An isoleucine near the end of a helix stands in the middle of this site on a bacterial IrrE N-terminal-like domain-containing protein. On one side of it lies a largely nonpolar surface between two helices, and on the other are loops bearing acidic side chains.

Target sequence: MTTQEKVENWFVPLSTEDLTLKQAHSQLDDFGLEQEDVPLIIQLVENPKFDLPGIDIFHGATNLETHDFIHILLGRGVMIKDEAFVLGFTMGSSNRVTTTEESLFGFITKHVYPKDYRFTDEDLEIFKDAVRLGFISDCQALAKVEYTKYLDWPLNKIRDDIGIEVELLKAYYAIEAKRYPHIKECNRNLVGF

Starting minibinder: MASPEARRRYAEARGSNSPHYLFVYVYLSPDGDSDDIREEYERSPEGQRFRRDHPRRARRAAR

Structure prediction before any mutation:
Amino acid sequence: MTTQEKVENWFVPLSTEDLTLKQAHSQLDDFGLEQEDVPLIIQLVENPKFDLPGIDIFHGATNLETHDFIHILLGRGVMIKDEAFVLGFTMGSSNRVTTTEESLFGFITKHVYPKDYRFTDEDLEIFKDAVRLGFISDCQALAKVEYTKYLDWPLNKIRDDIGIEVELLKAYYAIEAKRYPHIKECNRNLVGF
Amino acid sequence: MASPEARRRYAEARGSNSPHYLFVYVYLSPDGDSDDIREEYERSPEGQRFRRDHPRRARRAAR
């Protein structure tokens, strides 16, 4: 399917120099993905708009638009291992993730999500690595950044401003590619370097 | 004690001449759980330099 092939192949490489956040995000508009197309259980867990008052289920929860901006800035696509990395890194950047919260999220993504969205053990390994990487990163809490001010900024200028360190990401993506040499979304993230 | 394979991978990571890669390998690699390799890295000149240049990251990675 043309749409499925576009979704599977989409990402904005970290090496991309002359693209703004708005321009990068507009590439996703061609897929026709809408907030209501996301399974309800994923929306309840990952989107703070659906949190109960006074309850923050996960520190890395974001709405779909903010989630997409984070994918772009981390240089990841939208396949399962891309999602695992982005969710983990975002959660880790909050600096408030507990072992209990990480384990609960792992259980939900592995056993509760709809079958097409469930994490395998390998996906969960990437998620856990990403939580640690986000925790050791010097970046701002990515879920809390106000991205509207950056829409016209080049991607690398945004990364510099909020503290996303391309060299730290490149280091992990190189390890990831060696671990998962037959996984498409793990073997494209260093293109252009 | 780190296995011979873990030591070979560590030596390979050191040979990459990438301080970020070595740091991430030591703290986030599946084979980087070895306390021996972590301690050796932390005593090494390249480990001391990188951790001095990134003190907050070093503290958080130490768990």

All structures and changes in binding described here are predictions, not measurements. Residues numbered up to 63 belong to the binder, and all higher numbers to the target. The binder's second helix lies across the nonpolar surface, and its fifth runs past that isoleucine, I136, beside N95, D138 and E165.

## Variant 1: F23L+Y27S+L28M+R60E

F23 rests on I136, Y27 has a backbone hydrogen bond with R132, and L28 contacts R132 and L133. R60 lies against F135 and I136, hydrogen-bonding to N95 and the F135 backbone. Computed binding goes down sharply. M28 adds D129 and Y172, but S27 loses contact and E60 gives up both of the arginine's hydrogen bonds, which may outweigh the extra packing.

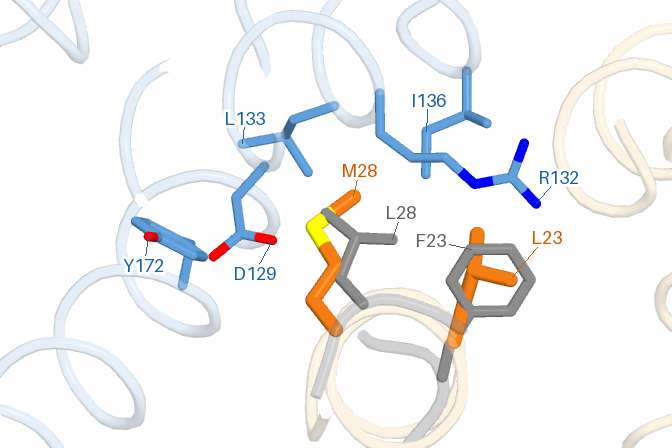
L28M and F23L near target D129, R132, L133, I136 and Y172, with old side chains gray, new ones orange and target residues blue. Dashes in these pictures mark polar contacts in a single prediction; the text follows the consensus of the predictions, so the two can differ.

## Variant 2: Y27E

This substitution places an acid where the tyrosine's backbone bonds with R132. The predicted loss is large, and the model finds no reliable placement for the binder. A nearby arginine is evidently not enough to favor glutamate; the ring may support the helix or shield the interface.

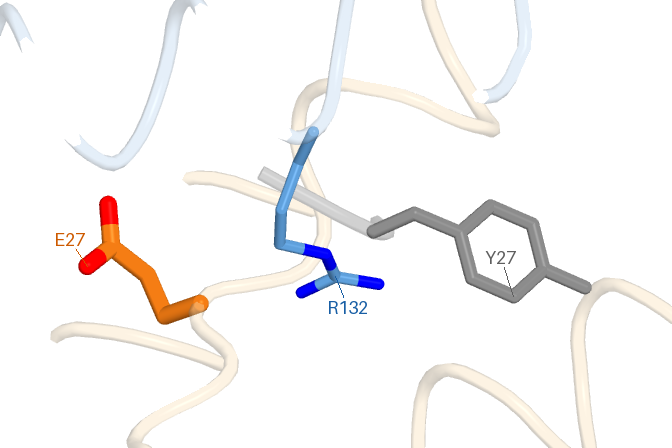
Y27E beside target R132, with the variant laid onto the earlier pose.

## Variant 3: V24E+Y25L+L28F+R60D

V24 sits against A171, Y172 and I175, and Y25 grazes I175. L28 and R60 hold their starting contacts. The variant ranks far worse, again with an uncertain placement. Burying a charge at position 24 is a plausible cost, though four simultaneous changes prevent assigning blame.

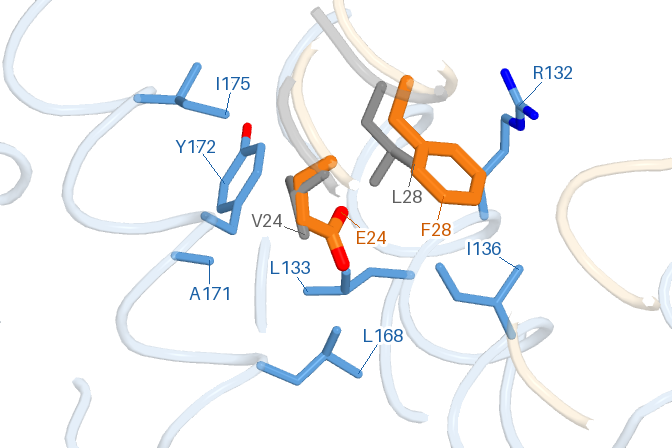
V24E and L28F laid onto the earlier pose, near target L133, I136, A171, Y172 and I175.

## Variant 4: F23L+Y27F

The ring on I136 becomes a leucine, and the tyrosine beside R132 sheds its hydroxyl. The pair is predicted to be deleterious. F27 reaches I136, but L23 hardly does, and the backbone bonds from positions 27 and 61 to R132 disappear. Either substitution could be responsible.

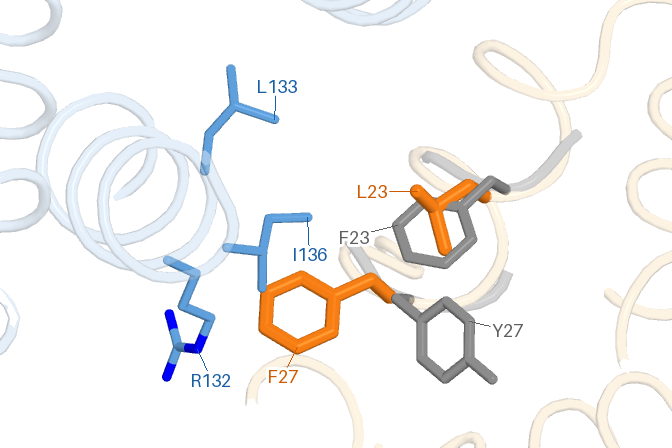
Y27F and F23L beside target R132, L133 and I136.

## Variant 5: R57Q

R57 contacts I136 and L168, bonds to the I136 backbone, and forms salt bridges with D138 and E165. With glutamine, computed binding goes up, and this becomes the working design. Q57 keeps I136 and hydrogen-bonds to E165, while F23 gains L168, R56 settles against D138 and A61 meets I136. The smaller side chain may let its neighbors fit more closely, repaying the lost salt bridges.

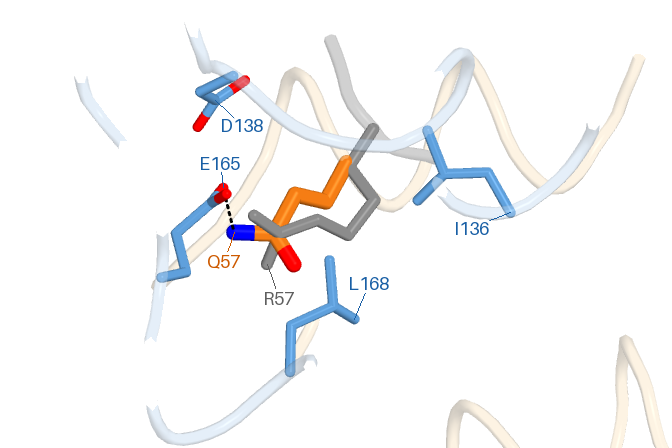
R57Q among target I136, D138, E165 and L168.

## Variant 6: Y21L+S29T+R56K+Q57K

Y21 covers A171, A174 and I175 and bonds to K178, while S29 brushes R179. R56 pairs with D138, and Q57 bonds to E165. The result is much less likely to bind, by the model. The binder shifts, leaving L21 and K56 with only glancing contacts. K57 takes over the salt bridge to D138, which apparently cannot compensate.

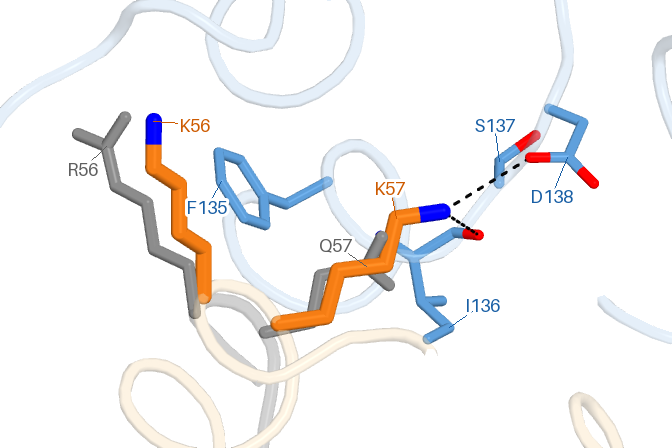
Q57K and R56K near target F135, I136, S137 and D138, with the old binder laid onto the new pose.

## Variant 7: R9L

R9, in the first helix, has no lasting contact with the target. Replacing it is predicted to be neutral, and the working design keeps arginine. Leucine also stays clear of the interface, which probably explains the indifference.

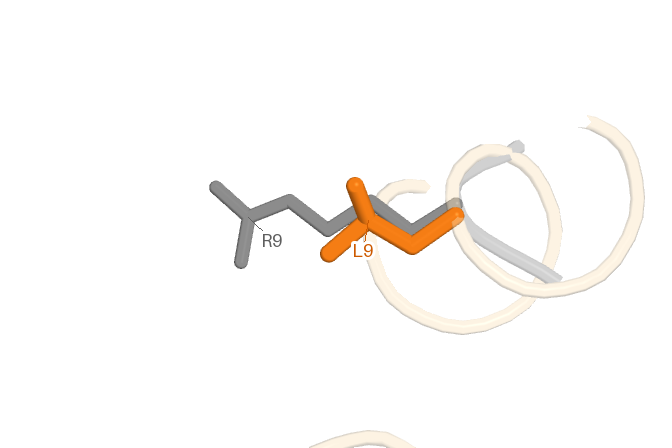
R9L, with no target residue close enough to draw.

## Variant 8: R9L+V24A+Y25F+L28F

R9 is away from the target, V24 meets A171, Y172 and I175, and Y25 skims I175. L28 contacts R132 and L133, with a backbone bond to R179. The combination brings a predicted gain, and all four substitutions enter the working design.

F28 spreads across D129, R132, L133, I136 and Y172, A24 touches only A171, and S29 gains I175. L28F also appears in variant 3, beside glutamate at 24, so its value may depend on its neighbors. Alanine plausibly makes room for the ring one helical turn away, although no variant isolates either change.

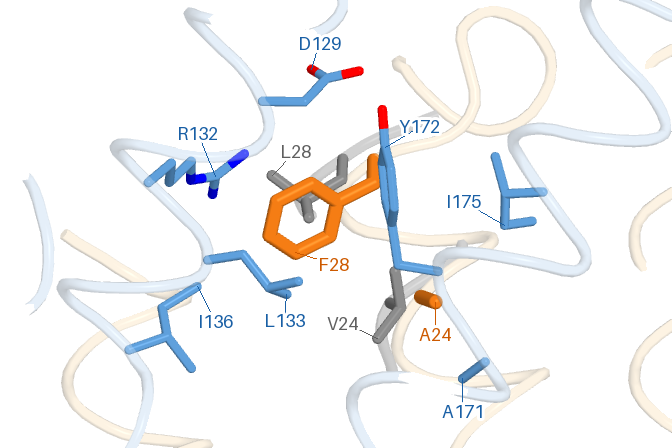
L28F and V24A against target D129, R132, L133, I136, A171, Y172 and I175.

## Variant 9: Y21W

In the working design, Y21 lies on A174 and I175. Tryptophan alone produces a large predicted loss. W21 keeps I175 but trades A174 for A171, and R56 loses its packing against D138. Despite a new salt bridge from D31 to K178, the larger ring seems to fit this shallow surface poorly.

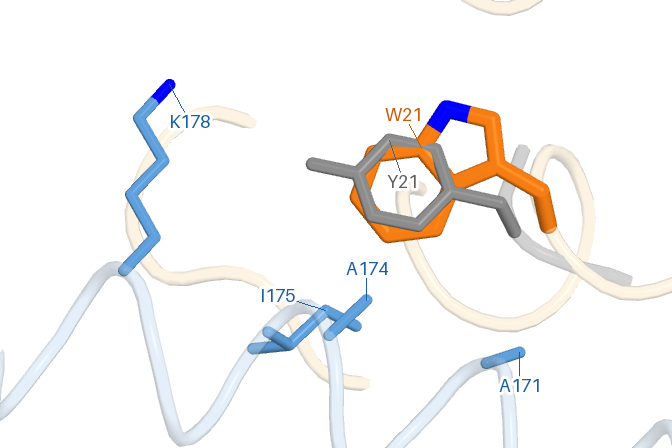
Y21W near target A171, A174, I175 and K178.

## Variant 10: F23V+Q57N

Both side chains become shorter: F23 spans I136 and L168, and Q57 reaches from I136 to E165. Computed binding falls steeply. V23 scarcely meets I136, and N57 bonds to the I136 backbone instead of E165. Lost reach at either position could account for the fall.

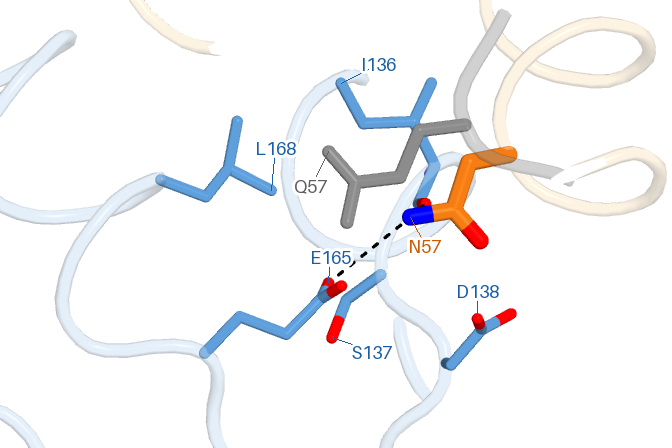
Q57N near target I136, S137, D138, E165 and L168.

## Variant 11: H20L+A24L

H20 rests against E167 and L168, and A24 against A171. With two leucines, the design ranks far worse. L20 keeps the same partners and L24 adds L133, L168, Y172 and I175, yet F23, S29 and A61 each lose a contact. Bulk at 24 may prop the surfaces apart, although the missing histidine could also matter.

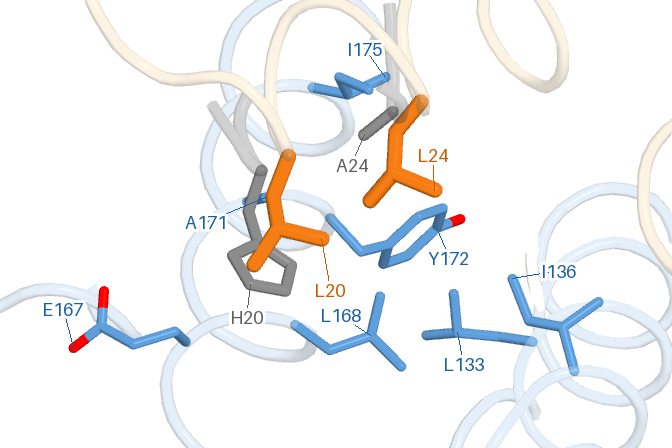
A24L and H20L near target L133, E167, L168, A171, Y172 and I175.

## Variant 12: A24Y+R56N

A ring replaces the methyl group facing A171, and an amide replaces the arginine paired with D138. The model predicts a strongly deleterious effect. Y24 bonds to D129 in a shifted pose, F28 loses that residue, and N56 leaves the interface. Crowding and the missing salt bridge are both likely costs.

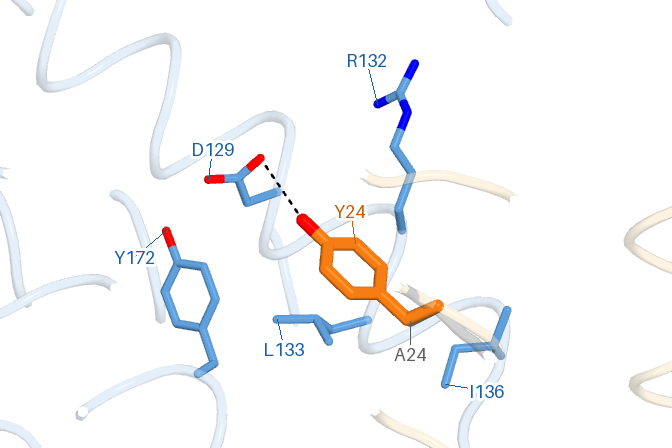
A24Y near target D129, R132, L133, I136 and Y172, with the old binder laid onto the new pose.

## Variant 13: P30A

P30, in the loop after the second helix, leans on R179. Computed binding is essentially unchanged, and proline stays. Alanine makes only light contact, but the F28 backbone gains a bond to R179, perhaps offsetting the difference.

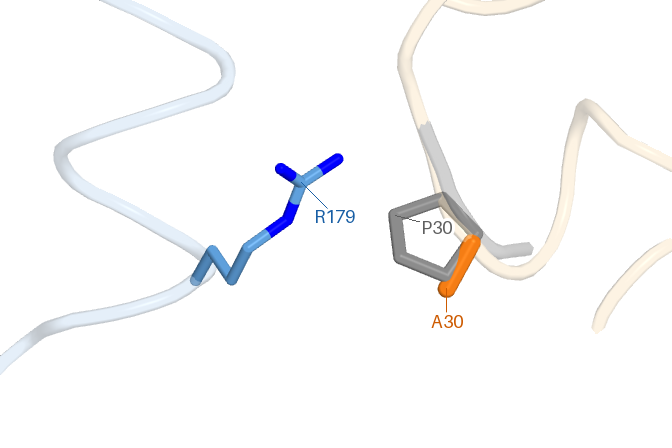
P30A beside target R179.

## Variant 14: N17G+D33Q

Neither of these loop residues holds a contact with the target. The pair is predicted to be beneficial and joins the working design. G17 and Q33 remain off the interface, so contacts do not explain the gain; an effect on loop shape is possible.

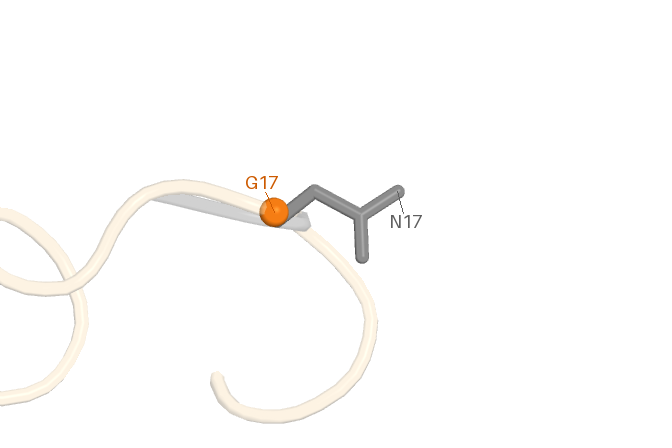
N17G, with no target residue close enough to draw.

## Variant 15: H20R+Y21F+R56D+Q57L

H20 contacts E167 and L168, and Y21 contacts A174 and I175. R56 now bonds to N95 and the S137 backbone as well as D138, while Q57 bonds to E165. The predicted loss is large, and the binder adopts a different pose. R20 takes up D138 and E165, F21 moves toward L133 and Y172, and D56 loses contact. Stripping hydrogen-bond donors from 56 and 57 may unseat the fifth helix.

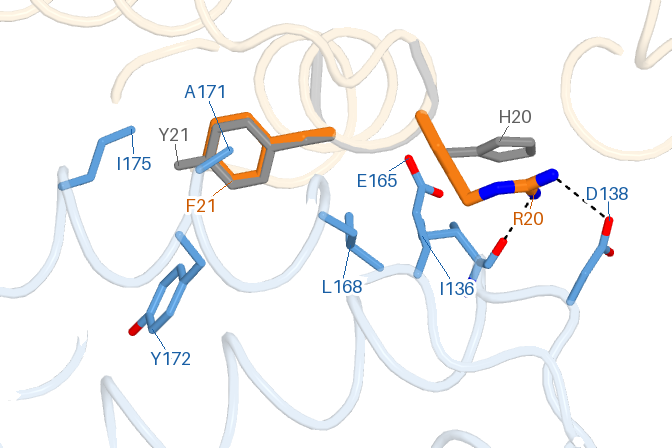
Y21F and H20R near target I136, D138, E165, L168, A171 and Y172, with the old binder laid onto the new pose.

## Variant 16: H20Y+A24M+P30Y+R60M

H20 meets E167 and L168, A24 meets A171, and P30 meets R179. R60 bonds to N95 and the F135 backbone. This variant ranks far below the working design. Y20 gains a bond to E165 and Y30 retains R179, but M60 keeps only packing contacts. M24 touches more of the target while F23 and A61 lose contacts, again suggesting crowding.

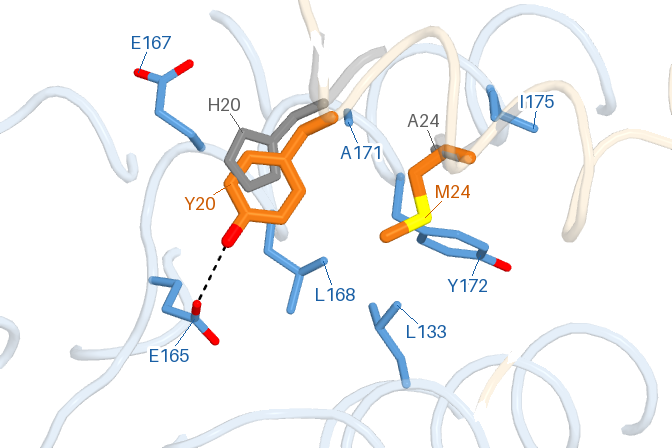
A24M and H20Y near target L133, E165, E167, L168, A171, Y172 and I175.

## What the predictions favor

The best design overall is variant 14, carrying R9L+N17G+V24A+Y25F+L28F+D33Q+R57Q. It ranks far above the start, and its interface is modelled with confidence.

Final sequence: MASPEARRLYAEARGSGSPHYLFAFVYFSPDGQSDDIREEYERSPEGQRFRRDHPRQARRAAR

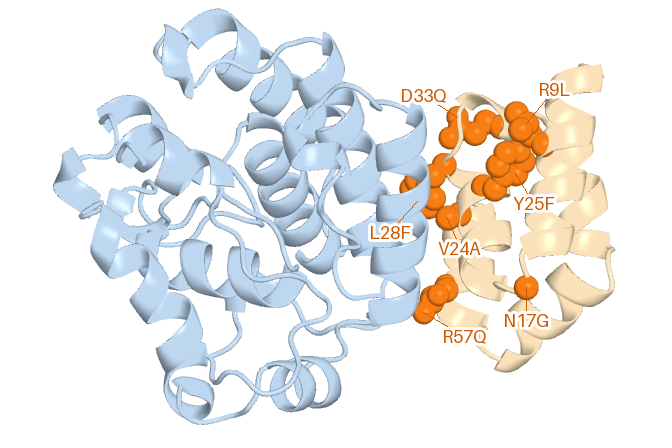
The final complex, with the target pale blue, the binder pale orange and side chains that differ from the start as orange spheres.

On the nonpolar surface, the predictions favor aromatic rings around a small residue: F23 over I136 and L168, F28 over L133 and Y172, and alanine at 24 facing A171. They also favor keeping H20 by E167 and L168, Y21 on A174 and I175, and Y27 beside R132.

Along the polar edge, they favor arginines at 56 and 60, which engage D138, N95 and the target backbone, with a neutral glutamine at 57 reaching E165. Positions 9 and 30 tolerate the single substitutions tried.

The clearest things to avoid are glutamate at 27 and tryptophan at 21. Bulk or charge at 24, smaller side chains at 23, and replacement of either interface arginine also accompany predicted losses, though always alongside other changes. An added contact or salt bridge appears to be worth little here if it displaces those around it.